# Designing an antibody against a DUF3203 family protein

The target is a small DUF3203 family protein from Gammaproteobacteria. The antibody's variable domains meet it at a site made of β-strands and neighbouring loops.

Target sequence: MARKHFEHYEAISSAVPADDAFEAVIAVKRRDSDENAHVIKVANGRRYDLASEADVAAEAALTKVREVSDDGELIWEENAV

Starting design: VH: QVQLVQSGAEVKKPGSSVKVSCKASGGTISRYLISWVRQAPGQGLEWMGWIILIQGFKNYAQKFQGRVIITADESSNTAYMELNSLKSEDTAVYYCAKNDGGARNEDTFTWDSEVDIWGQGTMVTVSS VL: DIVLTQTPLSLPVSLGDQASISCRSSQSLLDFSWLSLLHWYLQKPGQSPKLLIYKISKRASGVPDRFSGSGSGTDFTLKISRVEAEDLGVYFCSQIILFSPVTFGAGTKLELK

All structures and outcomes here come from computer predictions evaluated at the interface, and none is measured. Antibody residues are marked HC (heavy chain) or LC (light chain) and numbered sequentially along each chain. Unmarked residues belong to the target. Each mutant is built from, and compared with, the best design so far.

## CDR-L1 and the heavy-chain loops

LC W34, in CDR-L1, hydrogen-bonds to E10 and lies against I12, A27, V28, K29 and A37. What does LC W34L do?

Result: Predicted affinity falls, and the mutant cannot be placed reliably on the target. Leucine probably cannot span this patch, and it lacks tryptophan's hydrogen-bond donor.

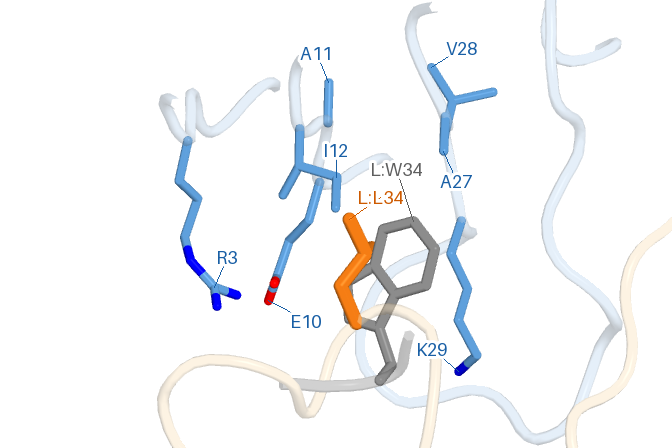
LC W34L near E10, I12, A27 and K29, with the old side chain gray, the new one orange and target residues blue. Only one of the repeated predictions is pictured each time, with dashes for its possible hydrogen bonds; only those that persist from model to model count as bonds in the text.

HC D107, in CDR-H3, forms a backbone-to-backbone hydrogen bond with K41. How does HC D107E fare?

Result: The change is predicted to be tolerated but is not kept. The bond persists, and a longer side chain with the same charge apparently adds nothing.

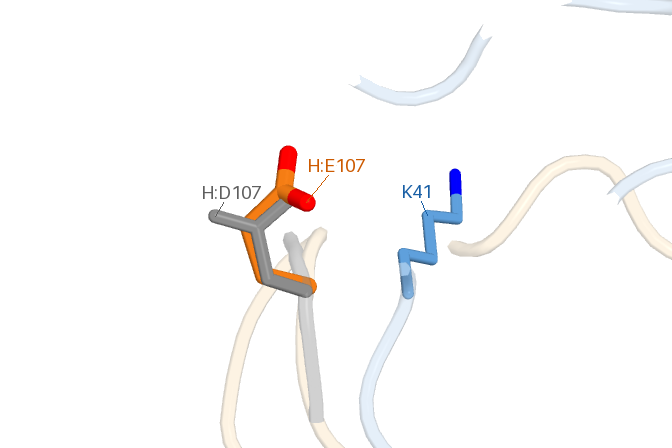
HC D107E beside K41.

LC W34G strips away the side chain that reaches from E10 to A37. What follows?

Result: Predicted affinity holds about level, but the antibody adopts a different pose, in which glycine has no consistent contact. This therefore does not show that the original pose can spare tryptophan, which stays.

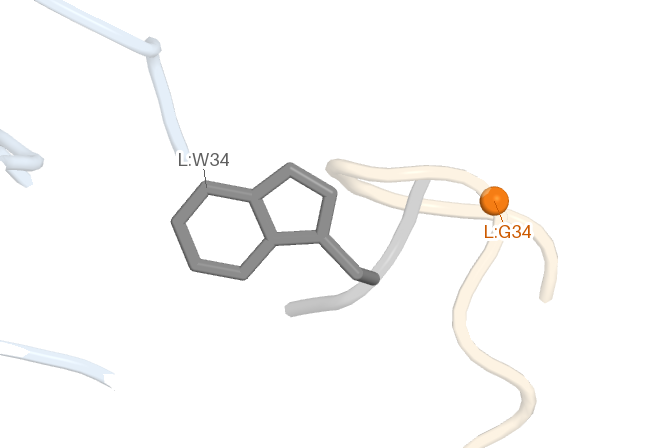
LC W34G, with the old binder superimposed on the new pose and no target residue close enough to draw.

HC R104, in CDR-H3, only grazes H38 and D71. What is the effect of HC R104L?

Result: The change is predicted to be severely damaging, and no trustworthy pose emerges. Such faint contacts do not explain this, though arginine may support the loop's shape or offset its acidic residues.

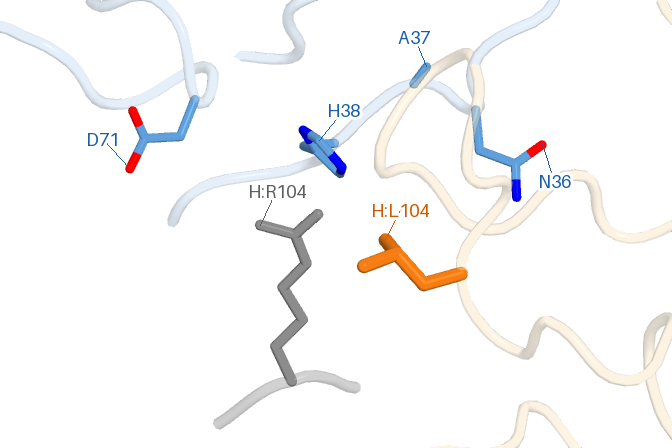
HC R104L superimposed on the earlier pose, near H38 and D71.

HC Q55, in CDR-H2, rests against K41 and shares a hydrogen bond with it through a backbone atom. How does HC Q55D compare?

Result: Predicted affinity falls sharply, and the placement becomes uncertain. Despite the nearby lysine, aspartate may be too short, or its charge too costly to bury.

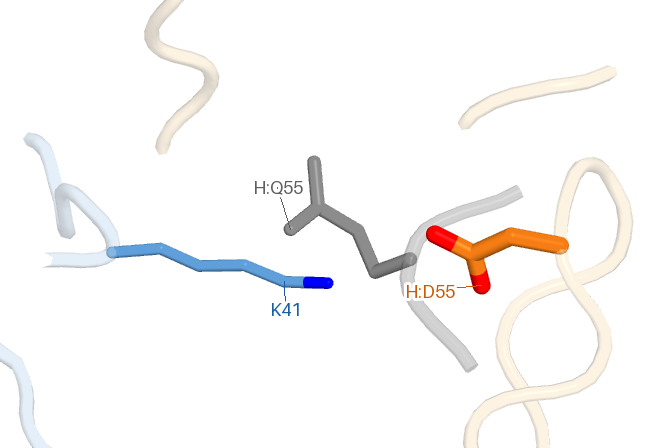
HC Q55D superimposed on the earlier pose, beside K41.

HC D107N swaps an acid for an amide where the main chain pairs with K41. What happens?

Result: The change is predicted to be advantageous and is carried forward. The backbone bond remains, so the contact itself does not explain the gain. Since glutamate made no difference, removing negative charge from this acidic loop is the likely reason.

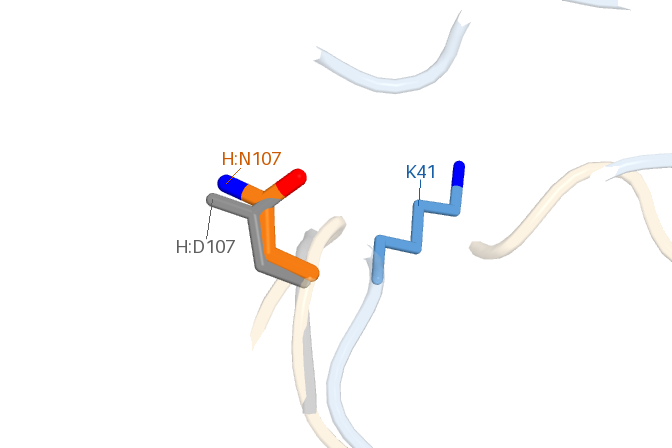
HC D107N beside K41.

## CDR-H2 and the light-chain contacts

In the best design so far, the backbone of HC G56 bonds to R47, LC L35 touches M1 and I12, and LC F99 in CDR-L3 covers V16 and V39. How do HC G56A, LC L35F and LC F99D fare together?

Result: Predicted affinity drops steeply. Alanine loses the R47 bond, phenylalanine meets I12, A27 and A37, and aspartate merely skims S14 and A15. Despite new contacts elsewhere, the bonds from HC K58 to P17 and from LC W34 to E10 disappear. Putting a charge by the two valines is a plausible cause, but no change is isolated.

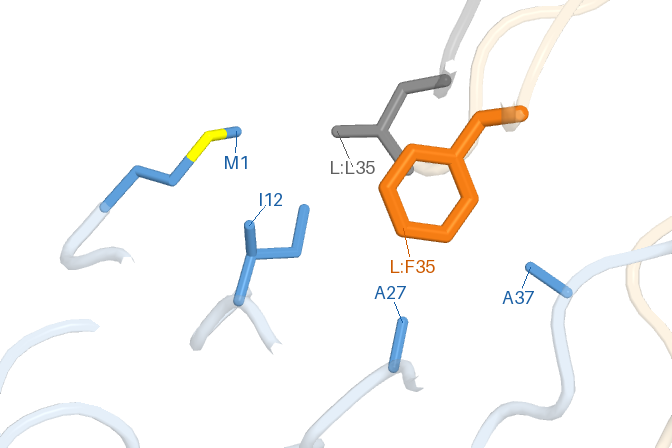
LC L35F among M1, I12, A27 and A37.

HC K58 pairs its backbone with P17 and leans on D19. HC G101 in CDR-H3 brushes N36, while LC L98 in CDR-L3 lightly meets A27 and V39. What comes of combining HC K58R, HC G101R and LC L98Q?

Result: The combination is predicted to be damaging. HC R58 gains a salt bridge to D19 but loses the P17 bond, and HC R101 finds no lasting partner. LC Q98 makes only glancing contacts, while LC F32 reaches M1. The salt bridge may not repay the lost backbone bond and nonpolar side chain.

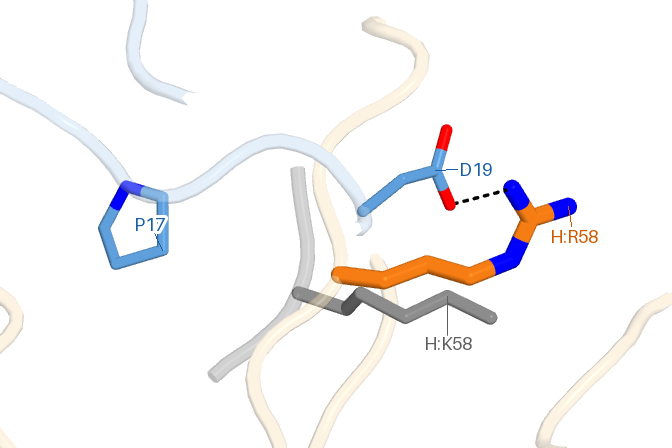
HC K58R beside P17 and D19.

HC F57 lies against V16, E23 and K41, LC S33 sits loosely by R3 and E10, and LC L98 just reaches A27 and V39. What do HC F57S, LC S33F and LC L98I do together?

Result: Predicted affinity rises, and all three are kept. Serine settles against A18, phenylalanine covers M1, R3 and I12, and isoleucine meets V16 and V39. The backbone of HC K58 now bonds to D19 instead of P17, and HC T110 gains a hydrogen bond to H38. Fuller nonpolar packing and a less crowded CDR-H2 may both help, though their shares are unknown.

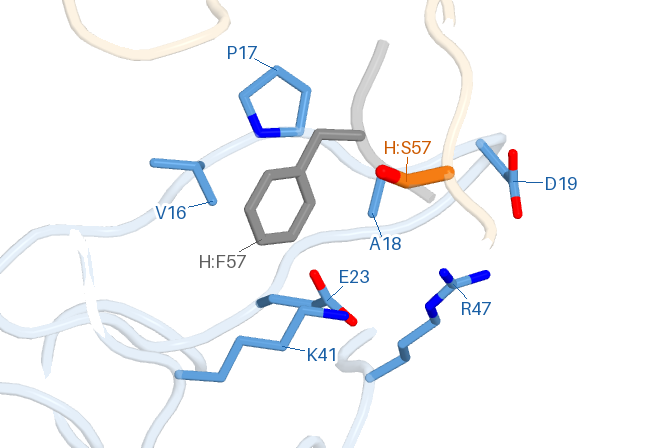
HC F57S near V16, A18, E23 and K41.

LC F99 contacts both V16 and V39. How does LC F99M perform?

Result: Predicted affinity declines. Methionine keeps V16 but loses V39, while HC S57 leaves A18 and HC K58 loses a bond to D19. A broad, rigid ring probably bridges the valines better than a flexible chain.

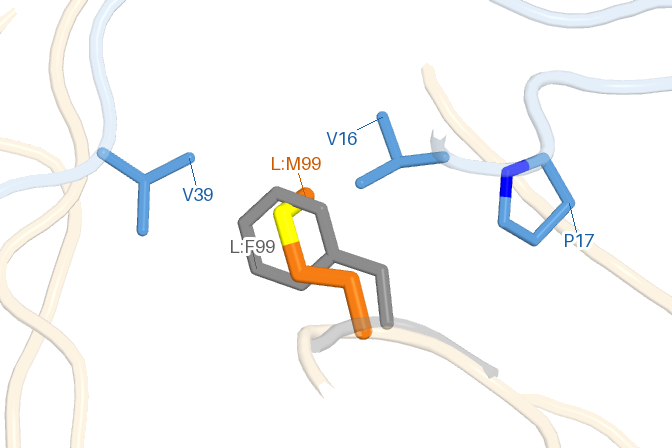
LC F99M near V16, P17 and V39.

HC K58 holds D19 through backbone hydrogen bonding. What does HC K58T do?

Result: The change is predicted to be tolerated. Threonine preserves that bonding and adds a side-chain hydrogen bond to D19, suggesting that the main chain matters most here. Lysine stays.

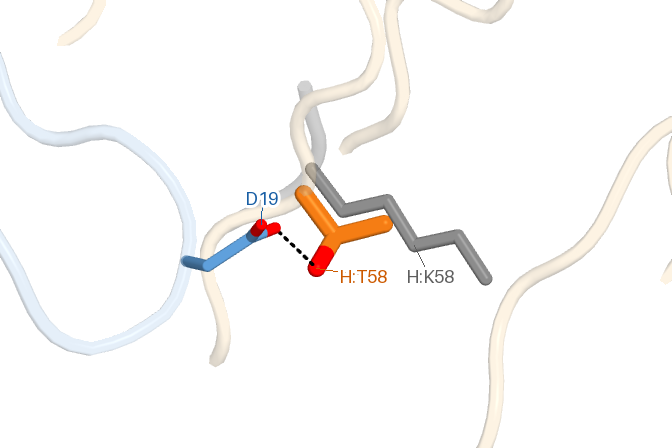
HC K58T beside D19.

HC G56 uses its backbone to bond with R47. What is the effect of HC G56E?

Result: Predicted affinity barely moves, so glycine remains. The R47 bond survives without a salt bridge forming, and HC S57 loses touch with A18. The new side chain may simply face solvent.

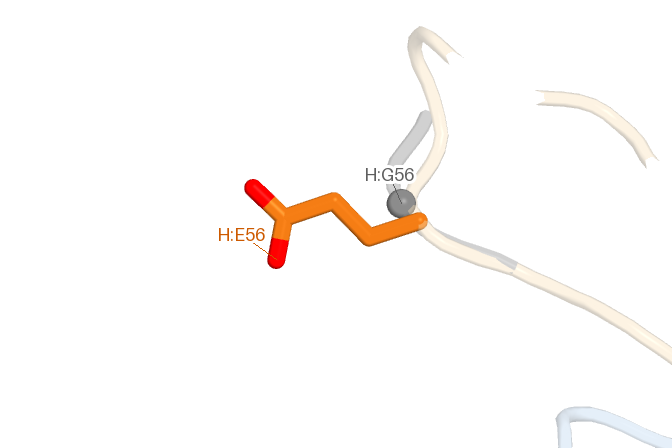
HC G56E, with no target residue close enough to draw.

HC G56 bonds to R47, LC F32 grazes M1, and LC F33 covers M1, R3 and I12. How do HC G56H, LC F32Y and LC F33Y fare as a set?

Result: The set is predicted to be tolerated but is not adopted. All three positions keep their contacts, although HC S57 parts from A18 and LC L35 from M1. The tyrosine rings seem to do the same job as before, and their hydroxyls find no partner on the target.

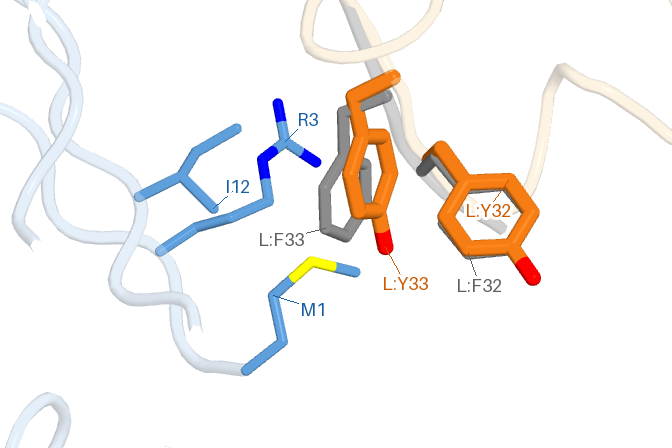
LC F33Y and LC F32Y near M1, R3 and I12.

## CDR-H3 by H38 and the loops facing V16–D19

HC T110 rests on N36 and H38 and hydrogen-bonds to the histidine. What happens with HC T110I?

Result: Predicted affinity rises, and this mutant becomes the best design so far. Isoleucine touches both residues without the hydrogen bond. It retains threonine's β-branching, which suits an extended backbone, and probably buries more nonpolar surface.

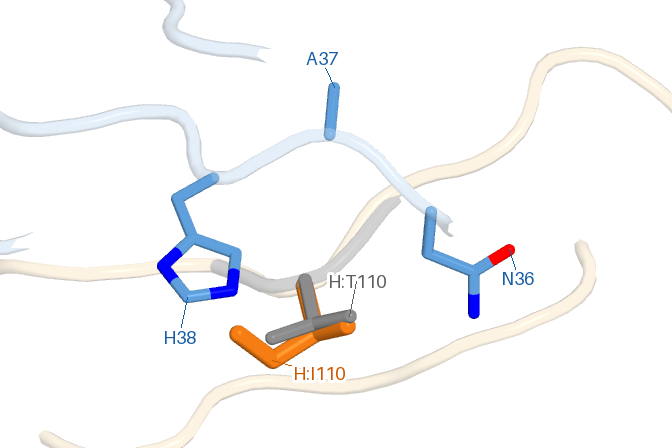
HC T110I beside N36, A37 and H38.

HC S57 sits against A18. How does HC S57L compare?

Result: The change is predicted to be highly damaging. Leucine reaches V16 as well as A18, but neighbouring HC K58 loses a backbone bond to D19 while settling against it. The extra bulk probably disturbs the loop's fit.

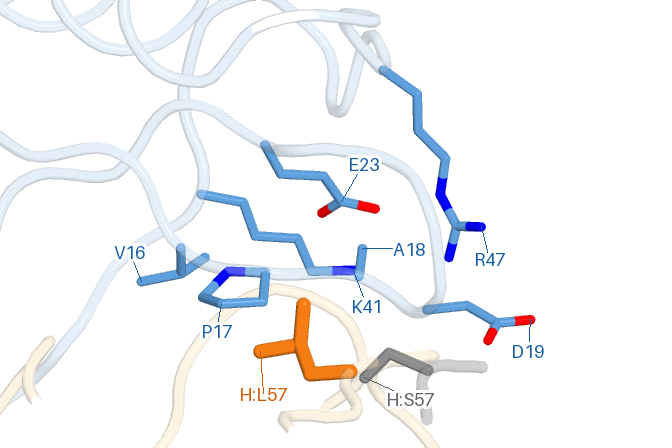
HC S57L near V16, A18 and D19.

LC S100, in CDR-L3, makes only light contact with P17. What does LC S100L do?

Result: Predicted affinity is essentially unchanged, and serine stays. Leucine sits more firmly against P17, but this contact may be too exposed to add much.

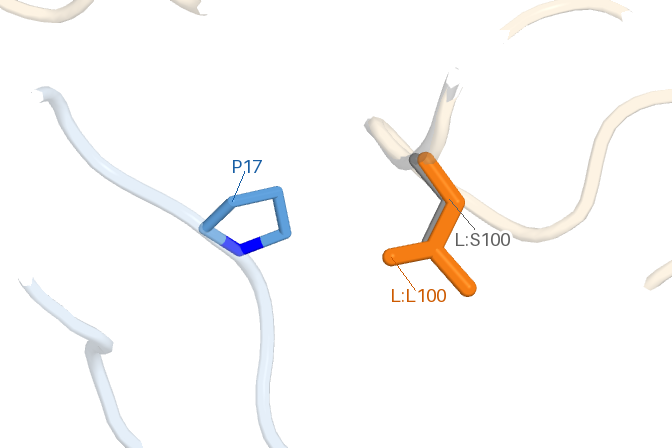
LC S100L beside P17.

## What this target wants from a binder

The best design overall carries HC F57S, HC D107N, HC T110I, LC S33F and LC L98I. Its interface is modelled with confidence, and its predicted affinity is far above that of the starting design.

Final design: VH: QVQLVQSGAEVKKPGSSVKVSCKASGGTISRYLISWVRQAPGQGLEWMGWIILIQGSKNYAQKFQGRVIITADESSNTAYMELNSLKSEDTAVYYCAKNDGGARNENTFIWDSEVDIWGQGTMVTVSS VL: DIVLTQTPLSLPVSLGDQASISCRSSQSLLDFFWLSLLHWYLQKPGQSPKLLIYKISKRASGVPDRFSGSGSGTDFTLKISRVEAEDLGVYFCSQIIIFSPVTFGAGTKLELK

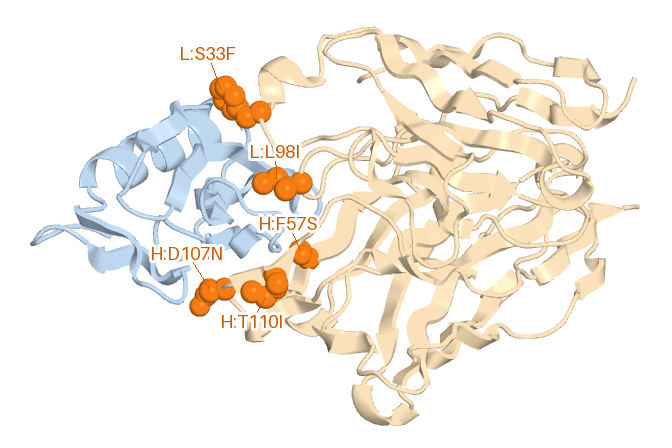
The whole final complex, with the target pale blue, the binder pale orange and side chains that differ from the start as orange spheres.

The predictions favor a CDR-H3 that runs along the target's strand, with HC N107, HC F109 and HC W111 bonding backbone to backbone with K41, V39 and A37. A neutral amide suits HC 107, and a branched nonpolar side chain suits HC 110.

On the light chain, they favor nonpolar coverage: an aromatic ring at LC 33 over M1, R3 and I12, tryptophan at LC 34 for this pose, and LC I98 and LC F99 over V16 and V39. LC K58 supplies a salt bridge to D34.

In CDR-H2, they favor glutamine at HC 55 and a small residue at HC 57. HC 56 and HC 58 bond to R47 and D19 through their backbones and accept some side-chain variety.

The predictions argue against aspartate at HC 55, leucine at HC 57, HC 104 or LC 34, and giving up the ring at LC 99. An added contact alone is no guarantee of higher predicted affinity, particularly when it costs a backbone hydrogen bond.